Engineer: The target is the thiosulfate oxidation carrier protein SoxY from Thermaceae: MNRRRFLKASAATVAASVLAAQVGALAQGALEGEDLANLEKGLQAHLGKGYKDLVPSNAIKLTAPQIAESGANVPVEIEVNLPAEQVKAIHCFCDKNANPLLFSFQLLGGGVQPYYATRVRVAETAPVRAVVETKDGRLLVASQGVRVTVGGCG

The starting minibinder is: GGYTVILQYNPDEMRGQLRIYDDDDPENVILNFKLNNYSKDEAFEILKEIAKDYFEERGLKYRIIEEDQ

Predicted complex (target, then binder):
């Protein structure tokens, strides 16, 4: 006689799963940058380019948290796996900051390597994007959605 | 021998800027860094830390000049 059976899922478990899926879909849209207007303005103002000019590339290793409890000091690391002589600049954007360009790092000489790590301000849940200008005119991109819990963090 | 770090702030654009040059080759900027969305004090704190990290990692001597707008 078998008295151990997998029992039914509770109604609370099902309701939590549905709510989590809905919240996940909304957060995923914000994290992927479904509204590109502010990013486009920043790309045009600072690079003279549009979102369509960006080419996703695995040469860029962008490290940023998927969830930051405070948007005031979000750690970002950008490593570019290209010879330094091929890299003109590294730019970091956040789609929903008032000024979407967070920082710009130009490699002008002196053996400077195409690597940077810092903390940035992420105003609200949005993608953070590493955009690499190559000397031969390519614009490479890697993106990471960052969820900030500003209202719940002290 | 040594390096000079120039810090500038544009309040109209809320932009801090860091430039580095080698004192032995002052016409050639070797690094240019722009930082947006901070007050002057916040931006300069961050930019000074960037300079410190850059030069301490390399064991290099440097000085900082803060330029007024």
């Amino acid at each position: 006689m078998n008295r151990r059976r997998f029992l039914k899922a509770s109604a609370a478990t099902v309701a939590a799963s549905v709510l989590a899926a809905q919240v996940g879909a909304l957060a995923q849209g914000a994290l992927e940058g479904e509204d590109l207007a502010n990013l486009e303005k920043g790309l045009q103002a600072h690079l003279g380019k549009g979102y369509k000019d960006l080419v996703p590339s695995n040469a860029i290793k962008l490290t940023a948290p998927q969830i930051a409890e405070s948007g005031a000091n979000v750690p970002v690391e950008i490593e570019v796996n290209l010879p330094a002589e091929q890299v003109k600049a590294i730019h970091c954007f956040c789609d929903k900051n008032a000024n979407p360009l967070l920082f710009s790092f130009q490699l002008l000489g002196g053996g400077v390597q195409p690597y940077y790590a810092t903390r940035v301000r992420v105003a609200e849940t949005a993608p953070v994007r590493a955009v690499v200008e190559t000397k031969d005119g390519r614009l490479l991109v890697a993106s990471q959605g960052v969820r900030v819990t500003v209202g719940g963090c002290g | 021998g040594g390096y000079t770090v120039i810090l500038q702030y544009n309040p109209d654009e809320m932009r801090g800027q860091l430039r580095i040059y080698d004192d032995d080759d002052p016409e050639n900027v070797i690094l240019n860094f722009k930082l947006n969305n901070y007050s002057k004090d916040e931006a300069f704190e961050i930019l000074k830390e960037i300079a410190k990290d850059y030069f301490e990692e390399r064991g290099l001597k440097y000085r900082i000049i803060e330029e007024d707008q």

Analyst: Every structure and every effect on binding here is computed rather than measured.

Engineer: The first round changes binder phenylalanine 33 to histidine. The phenyl ring rests against target Phe103, Phe105 and Tyr116. What happens?

Analyst: Predicted binding is weaker, and the binder can no longer be placed reliably on the target. That aromatic patch probably suits a nonpolar side chain better than a polar ring. The start remains the incumbent.

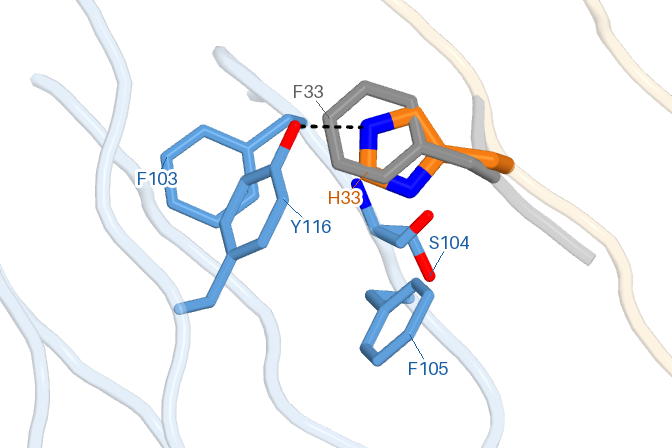
Binder phenylalanine 33 (gray) to histidine (orange), with target Phe103, Phe105 and Tyr116 in blue. The close-ups each come from a single predicted structure, whose polar contacts are dashed; the text counts only contacts that most of the models share.

Engineer: What about binder arginine 15 to methionine? It sits on strand 2, with no lasting target contact.

Analyst: Predicted binding is unchanged. Methionine doesn't engage the target either, and Arg15 stays.

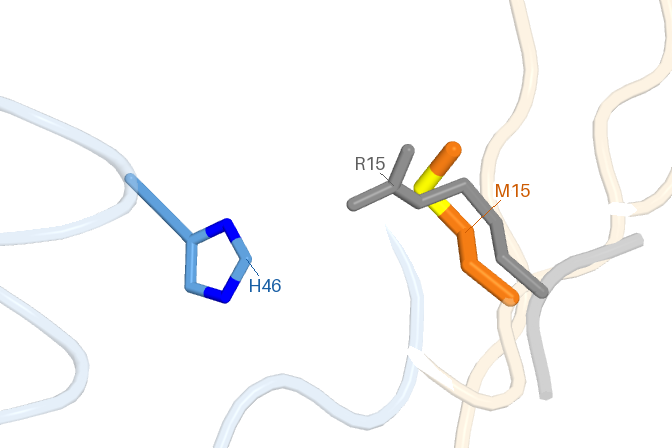
Binder arginine 15 to methionine, with target His46.

Engineer: And the same arginine 15 to histidine?

Analyst: Again, no predicted gain or loss. Binder Asn36 adds a hydrogen bond to target Asn99, but the histidine appears to lie outside the interface. The incumbent stands.

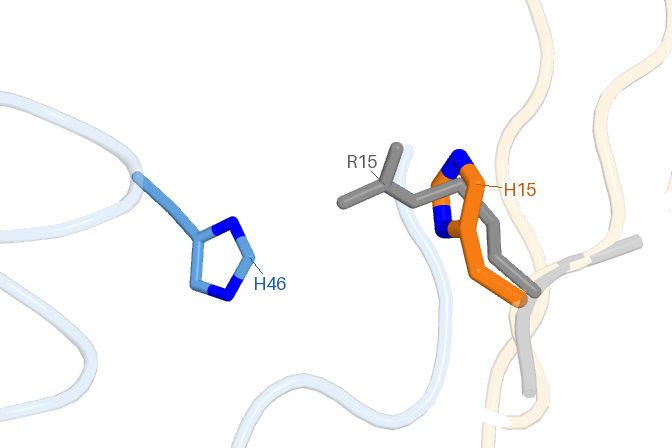
Binder arginine 15 to histidine, with target His46.

Engineer: On binder strand 3, asparagine 36 to isoleucine? The asparagine touches target Asn99, hydrogen-bonds to the backbone of Leu101 and pairs backbones with Leu102.

Analyst: Expected affinity is about the same, so Asn36 stays. Isoleucine lies against target Asn99 and Leu101 and keeps the Leu102 pairing, which may matter more than the side chain.

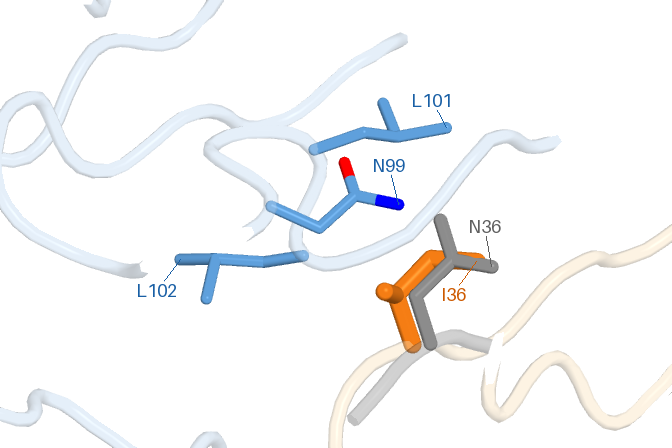
Binder asparagine 36 to isoleucine, with target Asn99, Leu101 and Leu102.

Engineer: Next door, binder leucine 35 to glutamine? The leucine only grazes target Leu102 and Phe103.

Analyst: Predicted binding is much stronger, and this becomes the incumbent. Glutamine hydrogen-bonds to the backbone of target Arg119, while binder Tyr38 gains bonds to target Asn73 and the backbones of Ala72 and Val120. The amide likely satisfies a backbone group that leucine cannot, and may help settle the nearby binder loop.

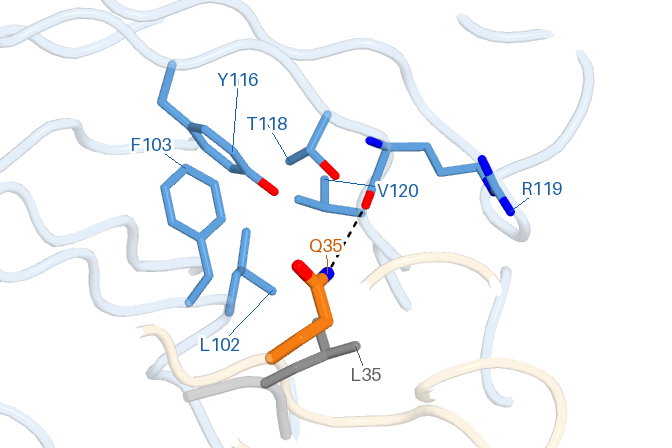
Binder leucine 35 to glutamine, with target Leu102, Phe103 and Arg119.

Engineer: In that loop, tyrosine 38 to aspartate? The tyrosine lies against target Val120 and Arg121, and hydrogen-bonds to their backbones, to that of Ala72 and to Asn73.

Analyst: That is a large predicted loss, with no dependable bound arrangement. Aspartate is probably too short and too costly to strip of water to replace the ring, even near an arginine. Tyr38 stays.

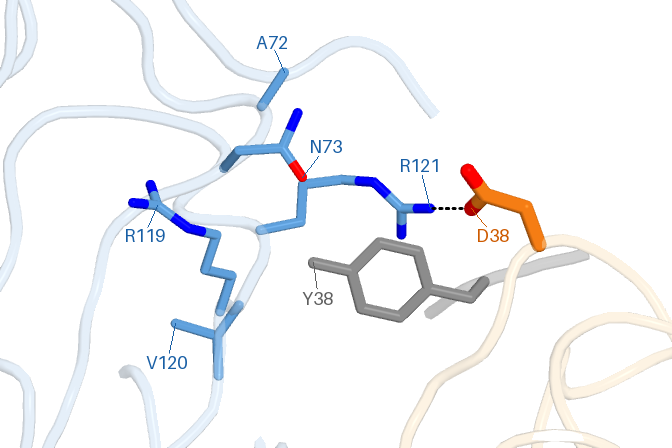
Binder tyrosine 38 to aspartate, with target Ala72, Asn73, Val120 and Arg121.

Engineer: How about binder glutamine 35 to histidine, replacing the amide that bonds to the backbone of target Arg119?

Analyst: Predicted binding holds level, so Gln35 remains. Histidine keeps that bond and also touches target Phe103 and Thr118, suggesting that either polar side chain can do the job.

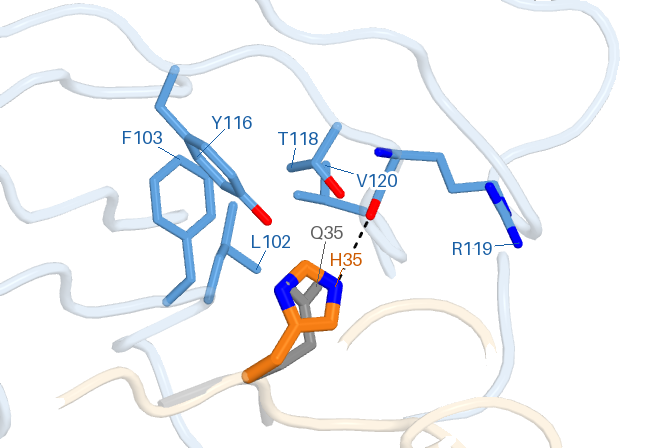
Binder glutamine 35 to histidine, with target Phe103, Thr118 and Arg119.

Engineer: This round pairs binder phenylalanine 33 to serine with glutamine 35 to tryptophan. The phenylalanine now contacts target Phe103, Ser104, Phe105 and Tyr116, and the glutamine bonds to target Arg119.

Analyst: Together they are expected to reduce affinity, and neither is kept. Serine touches target Phe105 and bonds to the Ser104 backbone. Tryptophan covers target Phe103, Phe105, Tyr116 and Thr118 but lacks the Arg119 bond, and binder Tyr38 lets go of target Ala72 and Asn73. Either mutation could be responsible.

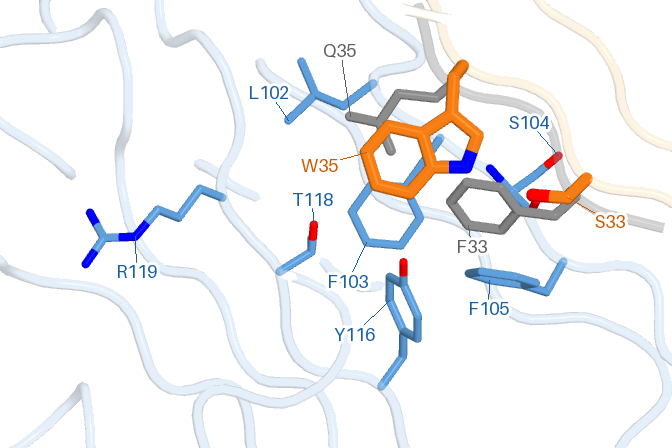
Binder glutamine 35 to tryptophan and phenylalanine 33 to serine, with target Phe103, Phe105, Tyr116 and Thr118.

Engineer: What of binder asparagine 36 to valine with glutamate 45 to aspartate? The asparagine bonds to the backbones of target Leu101 and Leu102. The glutamate, on the helix, forms a salt bridge with target Arg119.

Analyst: Predicted binding is reduced, so the incumbent stands. Valine keeps the backbone pairing and touches target Asn99 and Leu102, while aspartate loses the bridge. Binder Tyr38 also loses its hold on target Asn73 and Val120. A disturbed loop may contribute, but the two mutations can't be separated.

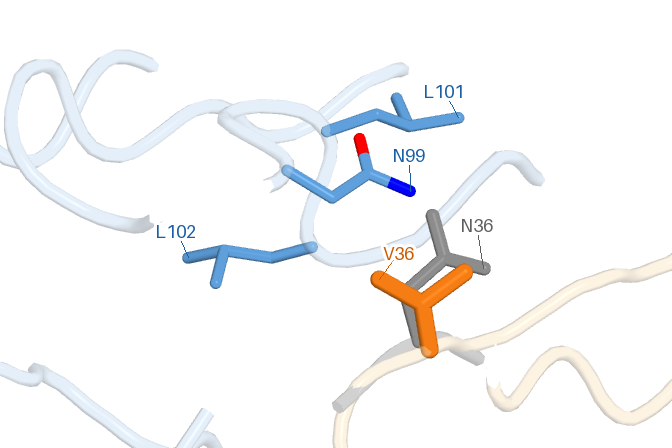
Binder asparagine 36 to valine, with target Asn99, Leu101 and Leu102.

Engineer: Then binder asparagine 32 to valine with isoleucine 50 to phenylalanine? The asparagine, on strand 3, bonds to target Gln106 through both backbone and side chain. The isoleucine, on the helix, touches target Tyr116.

Analyst: The pair brings a large predicted gain and becomes the incumbent. Valine keeps the backbone pairing, and phenylalanine reaches both target Phe105 and Tyr116. Binder Gln35 adds a bond to target Thr118, while binder Phe33 loses touch with target Tyr116. Valine favors strands and the larger ring may cover the aromatic patch better, so either or both could help.

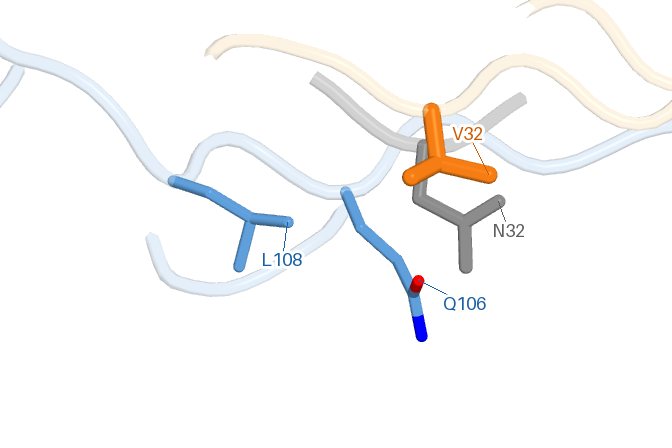
Binder asparagine 32 to valine, with target Gln106 and Leu108.

Engineer: And binder phenylalanine 33 to isoleucine? Its ring now sits against target Phe103 and Phe105.

Analyst: Predicted binding is greatly improved, making this the incumbent. Isoleucine contacts target Phe105 and Tyr116. Binder Ile30 and Leu31 now reach target Val112, and Ile30 regains target Gly110. A branched, strand-favoring side chain plausibly fits better alongside binder Phe50 while keeping the patch nonpolar.

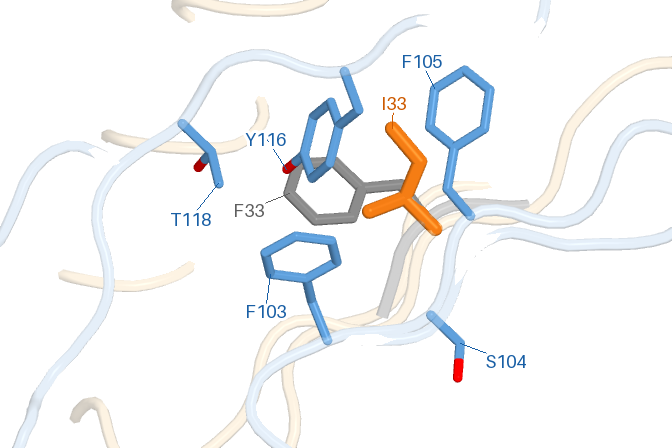
Binder phenylalanine 33 to isoleucine, with target Phe103, Phe105 and Tyr116.

Engineer: In the binder's loops, valine 29 to proline with tyrosine 38 to phenylalanine? The valine touches target Leu108, and the tyrosine still bonds to target Ala72, Asn73, Val120 and Arg121.

Analyst: Expected affinity hardly moves, and neither is carried forward. Proline still touches target Leu108. Phenylalanine lies against target Arg119, Val120 and Arg121 without the hydrogen bonds, which suggests the ring matters more than the hydroxyl.

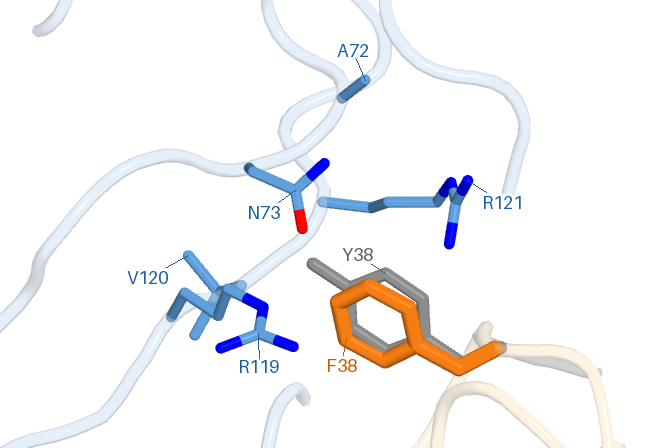
Binder tyrosine 38 to phenylalanine, with target Arg119, Val120 and Arg121.

Engineer: What about binder valine 29 to leucine with glutamate 45 to leucine? The originals meet target Leu108 and Arg119, respectively.

Analyst: Predicted binding is unchanged, as is the incumbent. Binder Leu29 keeps its contact, while Leu45 only brushes target Arg119. The salt bridge may be dispensable here.

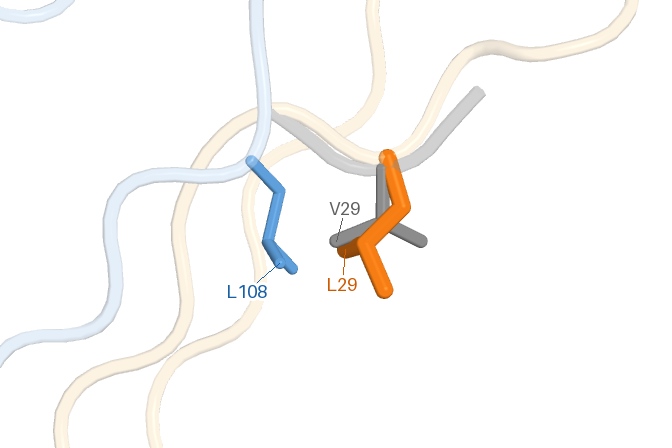
Binder valine 29 to leucine, with target Leu108.

Engineer: And binder glutamate 45 to glutamine alone, at that same bridge to target Arg119?

Analyst: There is no appreciable predicted change, so Glu45 stays. Glutamine scarcely reaches the arginine. The bridge probably adds little, perhaps because water competes for both charges.

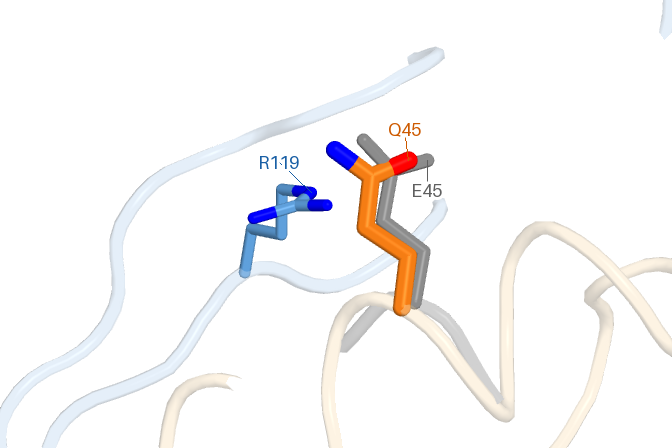
Binder glutamate 45 to glutamine, with target Arg119.

Engineer: Further along the binder helix, tyrosine 54 to asparagine? The tyrosine just skims target Val112.

Analyst: Modelled affinity is similar, and Tyr54 stays. Asparagine makes no persistent contact, but there was apparently little to lose.

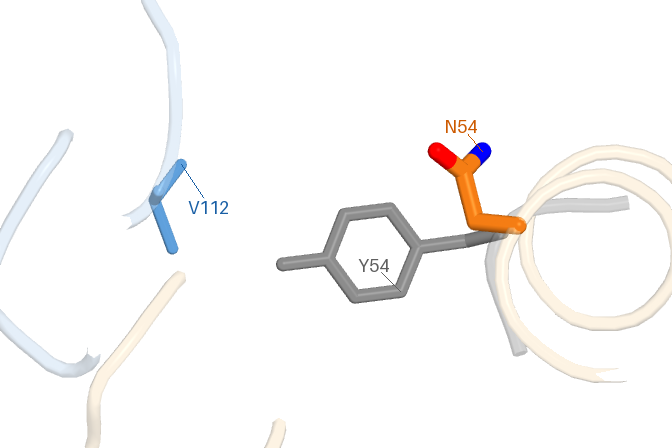
Binder tyrosine 54 to asparagine, with target Val112.

Engineer: How about binder lysine 34 to arginine with asparagine 37 to aspartate? The lysine pairs backbones with target Ser104. The asparagine bonds to the backbone of target Asn99 and, through its own backbone, to target Arg121.

Analyst: Predicted binding stays about the same, and neither is kept. Aspartate trades target Asn99 for Asn97. The bonds made by the binder's backbone survive at both positions, which may explain the tolerance.

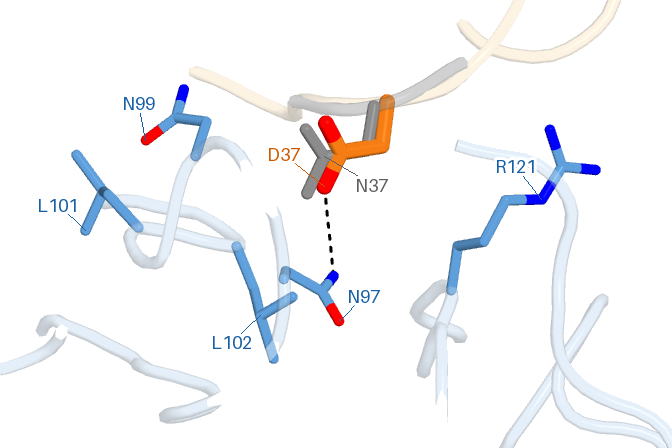
Binder asparagine 37 to aspartate, with target Asn97, Asn99 and Arg121.

Engineer: Which design ranks best overall?

Analyst: The one carrying asparagine 32 to valine, phenylalanine 33 to isoleucine, leucine 35 to glutamine and isoleucine 50 to phenylalanine. Its predicted binding is far stronger than the start's, and its interface is modelled with confidence: GGYTVILQYNPDEMRGQLRIYDDDDPENVILVIKQNNYSKDEAFEILKEFAKDYFEERGLKYRIIEEDQ

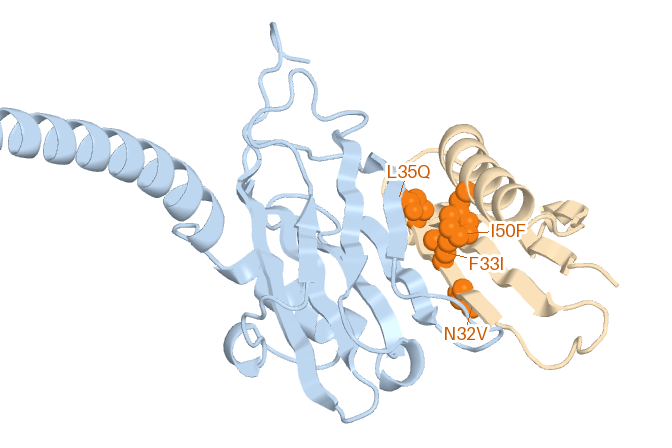
The final complex, with the target pale blue, the binder pale orange and side chains that differ from the start as orange spheres.

Engineer: So what does this target want from a binder?

Analyst: The predictions favor a strand whose backbone at binder positions 30, 32, 34 and 36 pairs with target Leu108, Gln106, Ser104 and Leu102. They favor nonpolar cover for target Phe105 and Tyr116, best supplied by binder Ile33 alongside Phe50, though Phe50's benefit can't be separated from Val32's. Binder position 35 suits glutamine or histidine, bonding to the backbone of target Arg119, and position 38 suits an aromatic ring against target Val120 and Arg121.

On the binder, the predictions argue against histidine at 33 and aspartate at 38, and against the pairs Ser33 with Trp35 and Val36 with Asp45. Positions 15, 29, 34, 37 and 54 tolerate the substitutions tried, and the salt bridge from Glu45 appears optional.